# Shaping a minibinder interface on ribonuclease HII

Ribonuclease HII is an enzyme that cleaves the RNA strand of RNA-DNA hybrids. The site considered here comprised a glycine-containing loop, a loop bearing tyrosine, proline and threonine, and a small hydrophobic patch, all bordered by lysines and arginines. The binder was a helical protein of 90 residues that met this surface mainly through its first two helices.

Target sequence: MLSLKFSNYAIEVGCDEAGRGCLAGPVTAAAIILPENFNIDSLNDSKQLSEKKRDVLRPTIENLALGFAVTHILNEEIDEINILNASMKAMQESILKLKQKPDFIIIDGNRPLLGKLGIKTLTGYNLKLEEIAFLKSIPNESIIKGDSKYMNIAAASILAKTHRDEYMNKIHEEFPMYNWSKNKGYPTKDHREAIAKYGVTKYHRKSFKLLPEQFVLDL

Starting binder sequence: VDLEYFEEKAYMFEDWLDFAQEMSDDDDDEKEYYELYEEYAVENLAKIEKLIKDPDISEEDKEKLKEIYHQLLEFFIEFIQFRKEKEKKK

Predicted starting complex, target first:
Amino acid sequence: MLSLKFSNYAIEVGCDEAGRGCLAGPVTAAAIILPENFNIDSLNDSKQLSEKKRDVLRPTIENLALGFAVTHILNEEIDEINILNASMKAMQESILKLKQKPDFIIIDGNRPLLGKLGIKTLTGYNLKLEEIAFLKSIPNESIIKGDSKYMNIAAASILAKTHRDEYMNKIHEEFPMYNWSKNKGYPTKDHREAIAKYGVTKYHRKSFKLLPEQFVLDL
Amino acid sequence: VDLEYFEEKAYMFEDWLDFAQEMSDDDDDEKEYYELYEEYAVENLAKIEKLIKDPDISEEDKEKLKEIYHQLLEFFIEFIQFRKEKEKKK
Repeated sequence: MLSLKFSNYAIEVGCDEAGRGCLAGPVTAAAIILPENFNIDSLNDSKQLSEKKRDVLRPTIENLALGFAVTHILNEEIDEINILNASMKAMQESILKLKQKPDFIIIDGNRPLLGKLGIKTLTGYNLKLEEIAFLKSIPNESIIKGDSKYMNIAAASILAKTHRDEYMNKIHEEFPMYNWSKNKGYPTKDHREAIAKYGVTKYHRKSFKLLPEQFVLDL
Repeated sequence: VDLEYFEEKAYMFEDWLDFAQEMSDDDDDEKEYYELYEEYAVENLAKIEKLIKDPDISEEDKEKLKEIYHQLLEFFIEFIQFRKEKEKKK
């Protein structure tokens, strides 16, 4: 059984992201606040959920949440600021979009919300000083495998994945030869073969190694 | 030394491991995806190990490279364990 949240504070935000390792599309983060009586049994096994089951859960989570927000950081910005910073920025922006001020924040993973980034770096990718100060004022923890421990992070994981899947399905309609509706932009065989045959698109992360020879010769 | 490059690789490998665990048994790309993961992980571990032994690399950078190496190795071990468990179920 997952715990609802980490802290005893009334307004705790859970955050997660999806799509860090993809060759195409955004990295997507979600931030969510759950009510005290929130309980969805299938979230206790969230890592075992199929894409279809996650899609079924999404509307229930969004309806029951006290608040949530989702942010896509697109492939072009990932190329400019790198995937590490883009993932953290996606989570930071999702928290900033919430209408309720959080008392505490928990994030999936092993990197702190603002941790390794200096003020100069954060302002360099368009966070305002007020936004940085706001985020620094709120106690937060990074929880390794947090989606297996806390229900708010598990719910955020579902939202990040399902919203990102929706984005990938939409761009699949524009360029169906890459099969993004199935591979979600991961470096599967069919995705890599499509890149070799048809080239890169405006949705590909050009800073990433996209072709087999790039994977071998990236030194 | 481009420490950010290797930090990004470790970050991506965690996600690639998670995606591997979500792939269905009837996905034709499963085997090739696992092989790509292993080959790429071994290559990056070898690159970092070579840099750690390089006398021209600062001790500060070597310390950071060792941290990244440990992180990548933990993901790789988890992946190997996952593959072994999946092979037993087949």

All structures and outcomes were computed by a structure prediction model rather than measured, and real binding may differ. Each variant was made from the current lead, initially the starting design, and compared with it. Mutations always refer to the binder.

## The tyrosine-proline-threonine loop and the charged border

The first variant combined F19->A and E22->Q in helix 1. Binder F19 had rested against target Y186 and T188, while E22 had formed a salt bridge with target K161. The variant scored far below the starting design. Alanine still touched Y186 but no longer reached T188, and glutamine exchanged the salt bridge for a hydrogen bond to target R54. New polar contacts elsewhere did not compensate. Either the missing ring or the missing charge could have been responsible.

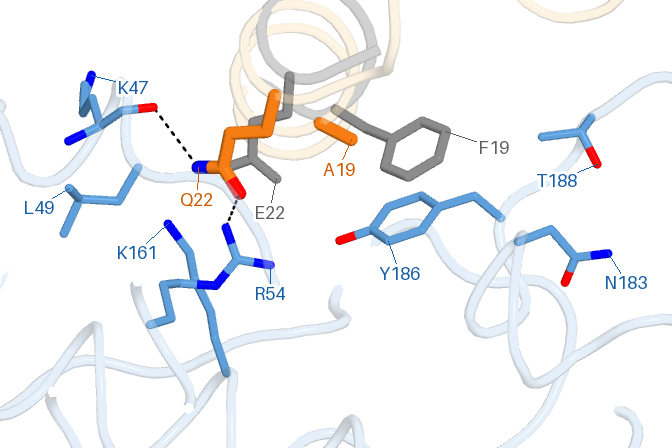
Binder mutations F19->A and E22->Q with target R54, K161, Y186 and T188, showing old side chains in gray, new ones in orange and target residues in blue. Each close-up shows one of several predicted models, with close polar atoms joined by dashes; the description keeps to bonds found in a majority of the models.

F19->E replaced the same ring, this time alongside E32->R in helix 2, where the glutamate had paired with target K189. The modelled interface deteriorated sharply. Binder E19 touched only target Y186, R32 lay against K189 without a salt bridge, and binder E8 lost contact with target N82. Shrinking the nonpolar cover over the loop and placing a positive charge beside a lysine were both plausible costs.

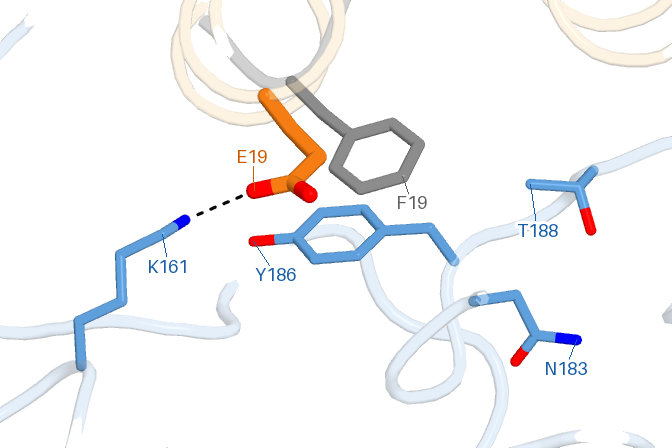
Binder F19->E with target K161, N183, Y186 and T188.

E14->R and D27->H altered two binder acids that had formed salt bridges with target R20 and K182, respectively. By the model, this variant was less likely to bind than the starting design. Binder H27 touched K182 without the ionic pairing, while R14 found target D147 but also approached the like charge of target K47. Binder E8 and Y11 each lost a hydrogen bond as well. Adding positive charge to a basic border may have been unfavorable, although neither mutation was tested alone.

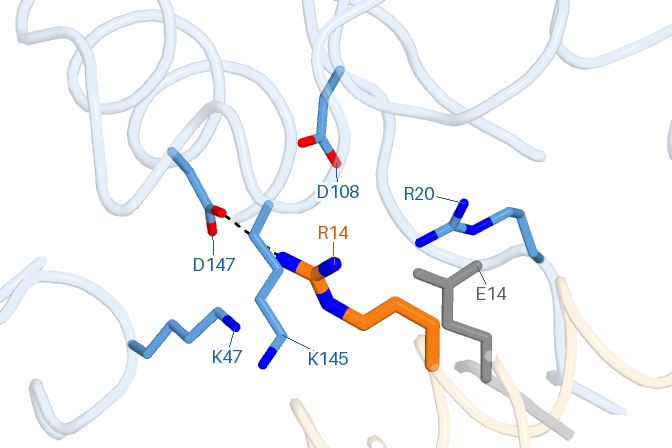
Binder E14->R with target R20, K47, K145 and D147.

In helix 2, E32->D shortened the acid paired with target K189, and L36->M replaced a leucine lying against target P187. The modelled interface improved, and the variant became the current lead. Binder D32 stayed against K189 but formed its salt bridge with target R192, while M36 kept the proline contact. The new pairing or the flexibility of methionine may have seated the helix better, despite a lost hydrogen bond between binder E8 and target N82.

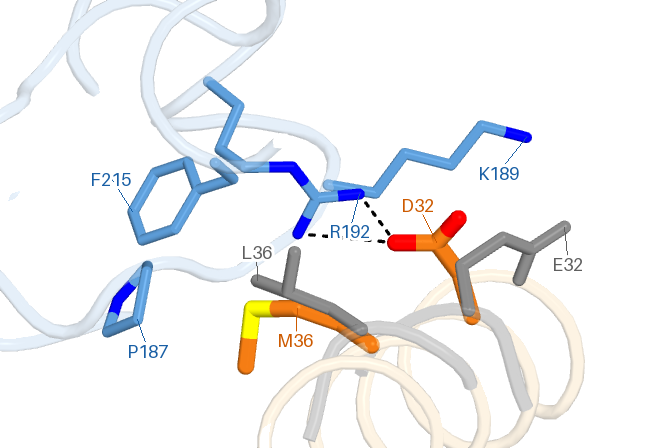
Binder E32->D and L36->M with target P187, K189, R192 and F215.

E22->D shortened a helix 1 acid that, in the current lead, bridged to both target R54 and K161. The variant scored about level with the lead and was not kept. Aspartate retained only the R54 pairing, suggesting that the link to K161 was dispensable.

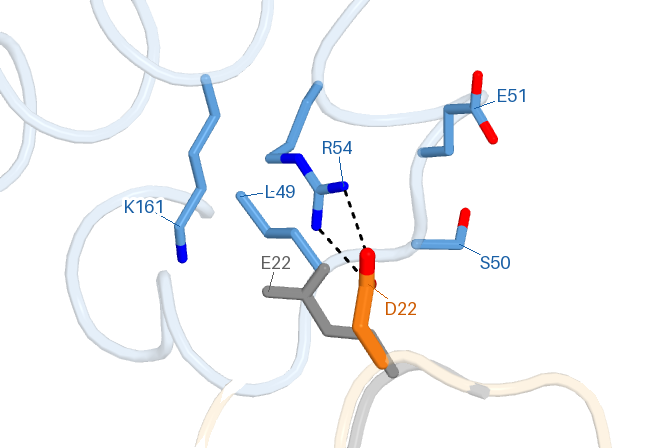
Binder E22->D with target L49, R54 and K161.

## The hydrophobic patch, the central loops and the periphery

Y11->A removed a large side chain from helix 1. The tyrosine had lain against target R20, L84 and S87, with hydrogen bonds to target E17 and S87 and a backbone hydrogen bond to R20. The model rated the variant more likely to bind, and it became the current lead. Alanine touched only R20, while binder D15 gained contact with target G19 and binder M12 left target F208. A small residue probably let the helix settle against the glycine-containing loop, which may have been worth more than the tyrosine's own contacts.

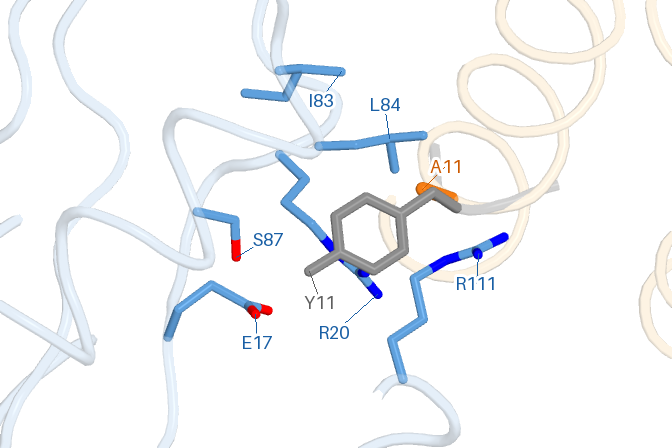
Binder Y11->A with target E17, R20, L84 and S87.

E39->L in helix 2 and F75->N in helix 3 changed residues that had no persistent contact with the target. The modelled interface was essentially unchanged, and the lead stood. Neither replacement engaged the target, which probably explained the lack of effect.

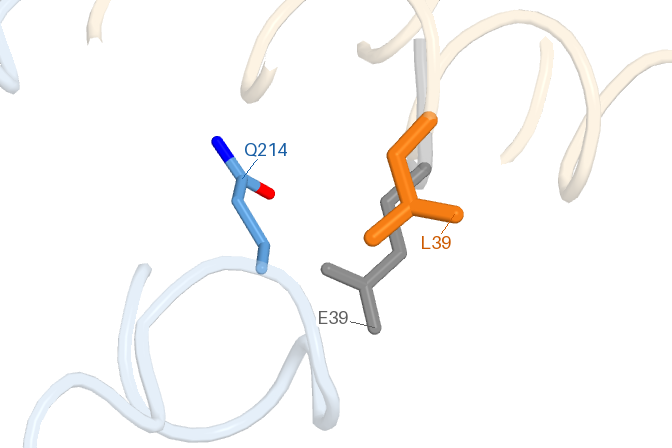
Binder E39->L with target Q214.

F19->Y added a hydroxyl to the ring that now lay against target N183, Y186 and T188, and E43->Q neutralized a helix 2 residue outside the interface. This pair scored much like the current lead and was set aside. Tyrosine kept Y186 and T188, though not N183, and binder Q43 remained uninvolved. Together with the alanine and glutamate variants, this suggested that position 19 benefited from a ring spanning Y186 and T188.

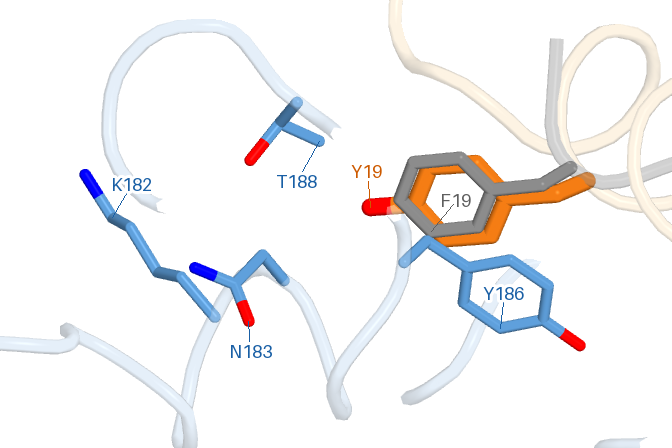
Binder F19->Y with target K182, N183, Y186 and T188.

The next variant joined E7->Q with A11->F in helix 1. Binder E7 had formed a salt bridge with target R111, and A11 had touched target R20. It scored below the current lead. Glutamine lost the bridge and only grazed target L84. Phenylalanine contacted target R20, I83, L84, S87 and R111, but binder D15 lost its contact with target G19. This reversal fitted the idea that bulk at position 11 hindered seating, although the lost salt bridge could also have contributed.

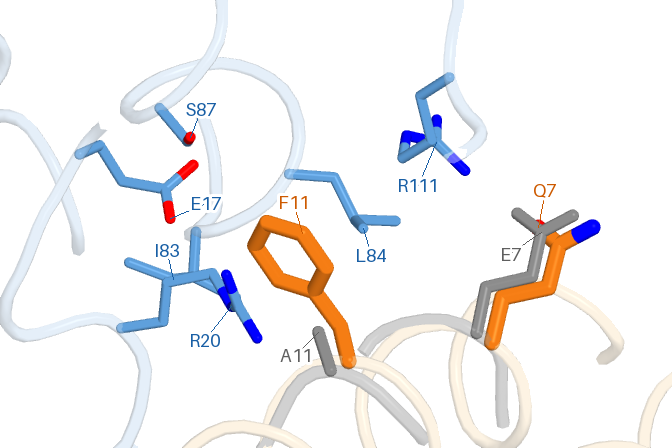
Binder E7->Q and A11->F with target R20, I83, L84, S87 and R111.

E4->K and A11->K placed lysines in helix 1, where E4 had hydrogen-bonded to target N82 and A11 had rested on target R20. Binding became far less likely, by the model. Binder K4 made only glancing contact with target N82 and N85, while K11 lay against target R20 and L84 and hydrogen-bonded to target N110. Possible causes included the lost N82 bond, renewed bulk at position 11 and added positive charge near the target's arginines.

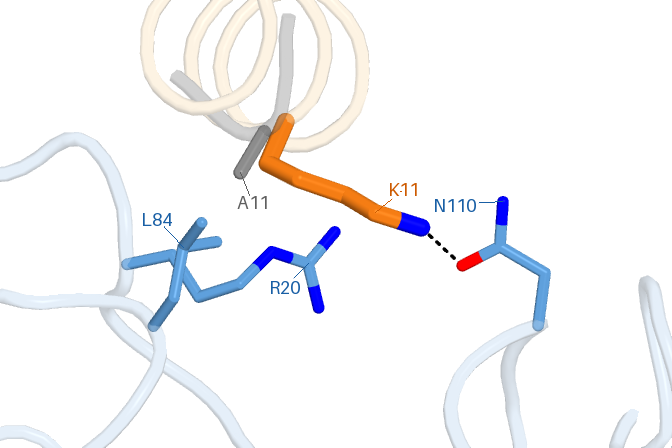
Binder A11->K with target R20, L84 and N110.

## The charged rim

E22->D and E39->L were then combined, changing the acid paired with target R54 and K161 and a helix 2 residue with no stable partner. The variant scored on a par with the current lead and did not replace it. As before, binder D22 kept only R54 and L39 found no partner. An added contact between binder D29 and target D190 brought no evident benefit.

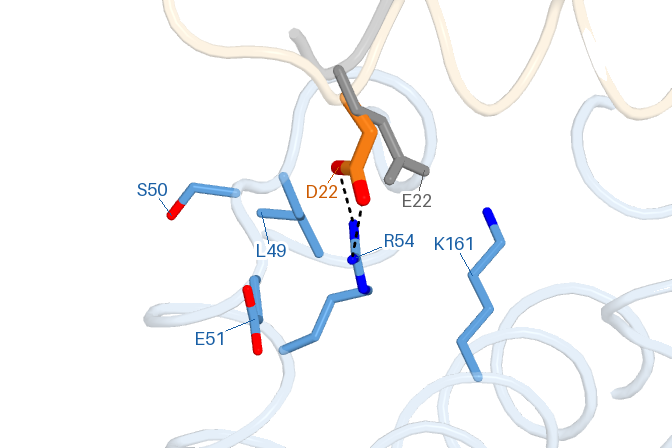
Binder E22->D with target S50, E51, R54 and K161.

Q21->R introduced a charge at a helix 1 position that had made no lasting target contact. By the model, binding was about as likely as before, so the lead was retained. The arginine came near target K47, but any repulsion appeared minor, perhaps because both side chains were flexible.

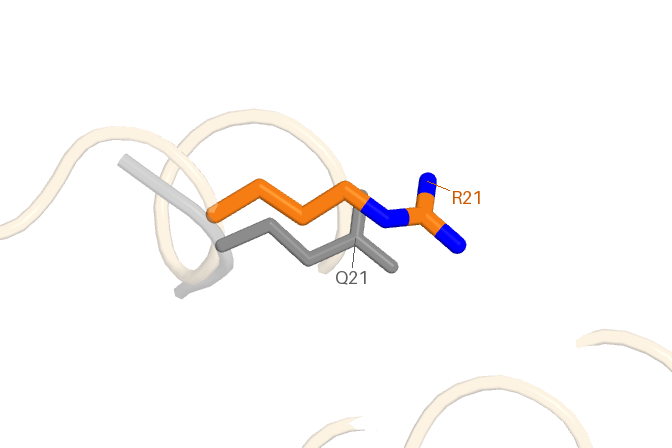
Binder Q21->R, with no target residue near enough to be drawn.

E14->A removed the acid paired with target R20, while D29->N neutralized a helix 2 acid lying near the like charge of target D190. The modelled interface neither improved nor deteriorated appreciably, and neither mutation was kept. Alanine only brushed R20. Asparagine contacted target T188 and hydrogen-bonded to D190 and to the backbone of target K189 and D190. A gain may have offset a loss, or both changes may have mattered little.

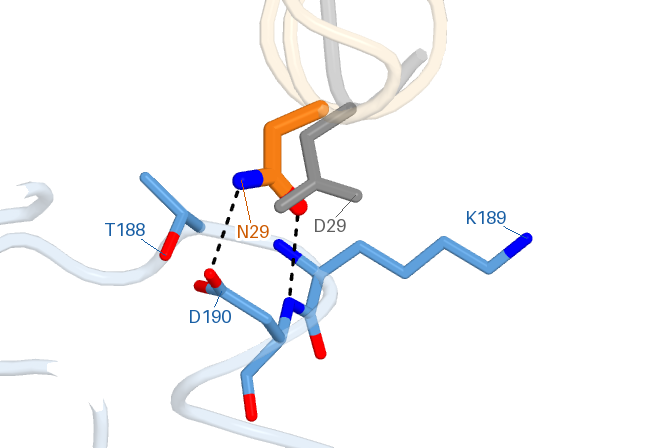
Binder D29->N with target T188, K189 and D190.

D29->Y changed only that aspartate beside target D190. It scored about the same as the current lead, which stayed in place. The tyrosine lay against target K182, T188 and D190 and hydrogen-bonded to the latter two. These apparently favorable contacts did not explain the flat result.

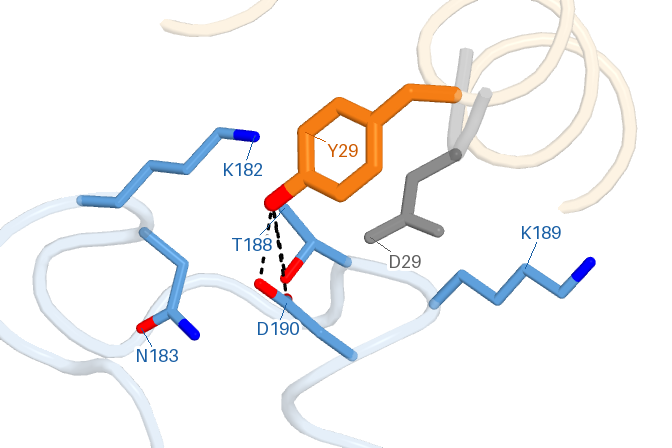
Binder D29->Y with target K182, T188 and D190.

## Packing around target P187 and R20

D32->E and M36->W enlarged two helix 2 residues. The aspartate had touched target K189 and paired with target R192, and the methionine had covered target P187. The model found little to choose between this variant and the current lead, which was retained. Glutamate preserved both interactions, and tryptophan reached R192 as well as P187, while binder F19 lost contact with target N183. This region seemed tolerant of size as long as the acid and the hydrophobic cover remained.

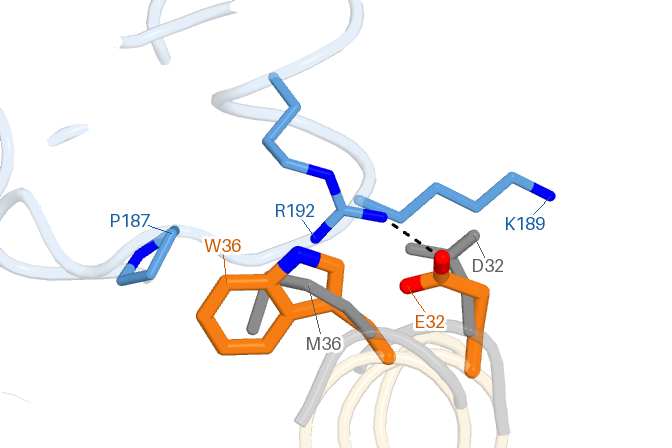
Binder D32->E and M36->W with target P187, K189 and R192.

D25->Y changed a residue in the loop after helix 1 that had no consistent target contact, and Y33->F removed the hydroxyl from a helix 2 ring resting on target P187 and T188. The variant scored above the current lead and replaced it. Binder Y25 lay against target K182 and T188 and hydrogen-bonded to the backbone of target N183, while F33 preserved the old ring's contacts. Binder F19 left N183, and binder D29 was no longer close to target D190. The added surface at position 25 offered a plausible explanation, but its effect was not separated from that of F33.

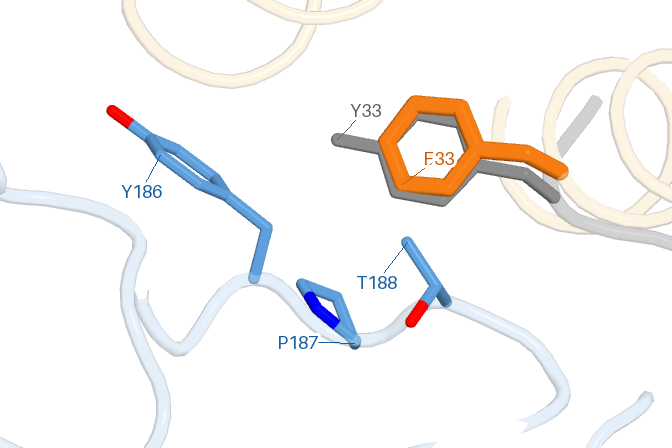
Binder Y33->F with target Y186, P187 and T188.

A11->W put tryptophan in place of the alanine touching target R20. The modelled interface deteriorated, and the mutation was dropped. Tryptophan contacted target R20, L84, S87 and R111, and binder K9 and W16 reached target L210 and L211, respectively, but binder M12 lost target G21. As a single mutation, it strengthened the inference that bulk here disturbed the fit against the glycine-containing loop, even while adding contacts.

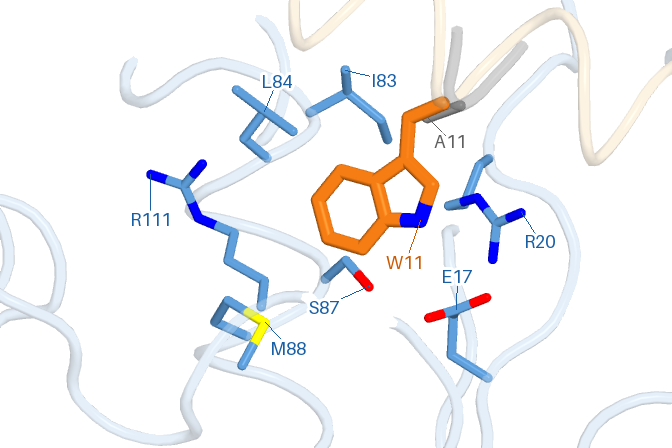
Binder A11->W with target R20, L84, S87 and R111.

## The interface as a whole

The best design carried Y11->A, D25->Y, E32->D, Y33->F and L36->M. It scored far above the starting design, and its interface was predicted with confidence.

Final binder sequence: VDLEYFEEKAAMFEDWLDFAQEMSYDDDDEKDFYEMYEEYAVENLAKIEKLIKDPDISEEDKEKLKEIYHQLLEFFIEFIQFRKEKEKKK

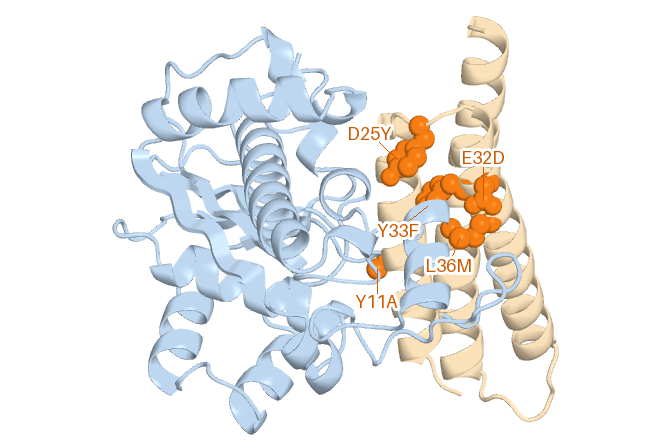
The final complex, with the target in pale blue, the binder in pale orange and side chains that differ from the start as orange spheres.

The predictions favored a binder fitted closely to two target loops. At target G19, R20 and G21, binder D15 and W16 supplied backbone-directed hydrogen bonds and packing, supported by M12, although none of these three was varied. The clearest preference was for a small side chain, alanine, at neighboring binder position 11. Over target K182 to T188, the favored binder placed aromatic rings at positions 19, 25 and 33 and a hydrophobic residue at 36. Acids at binder positions 22 and 32 faced target R54 and R192, with either aspartate or glutamate tolerated.

The predictions argued against bulky residues at position 11. With less certainty, because the mutations came in pairs, they also disfavored removing the ring at 19 and replacing the acids at 4, 14 or 32 with positive residues. Changes at binder positions 21, 29, 39, 43 and 75 brought no predicted gain, even where they added contacts.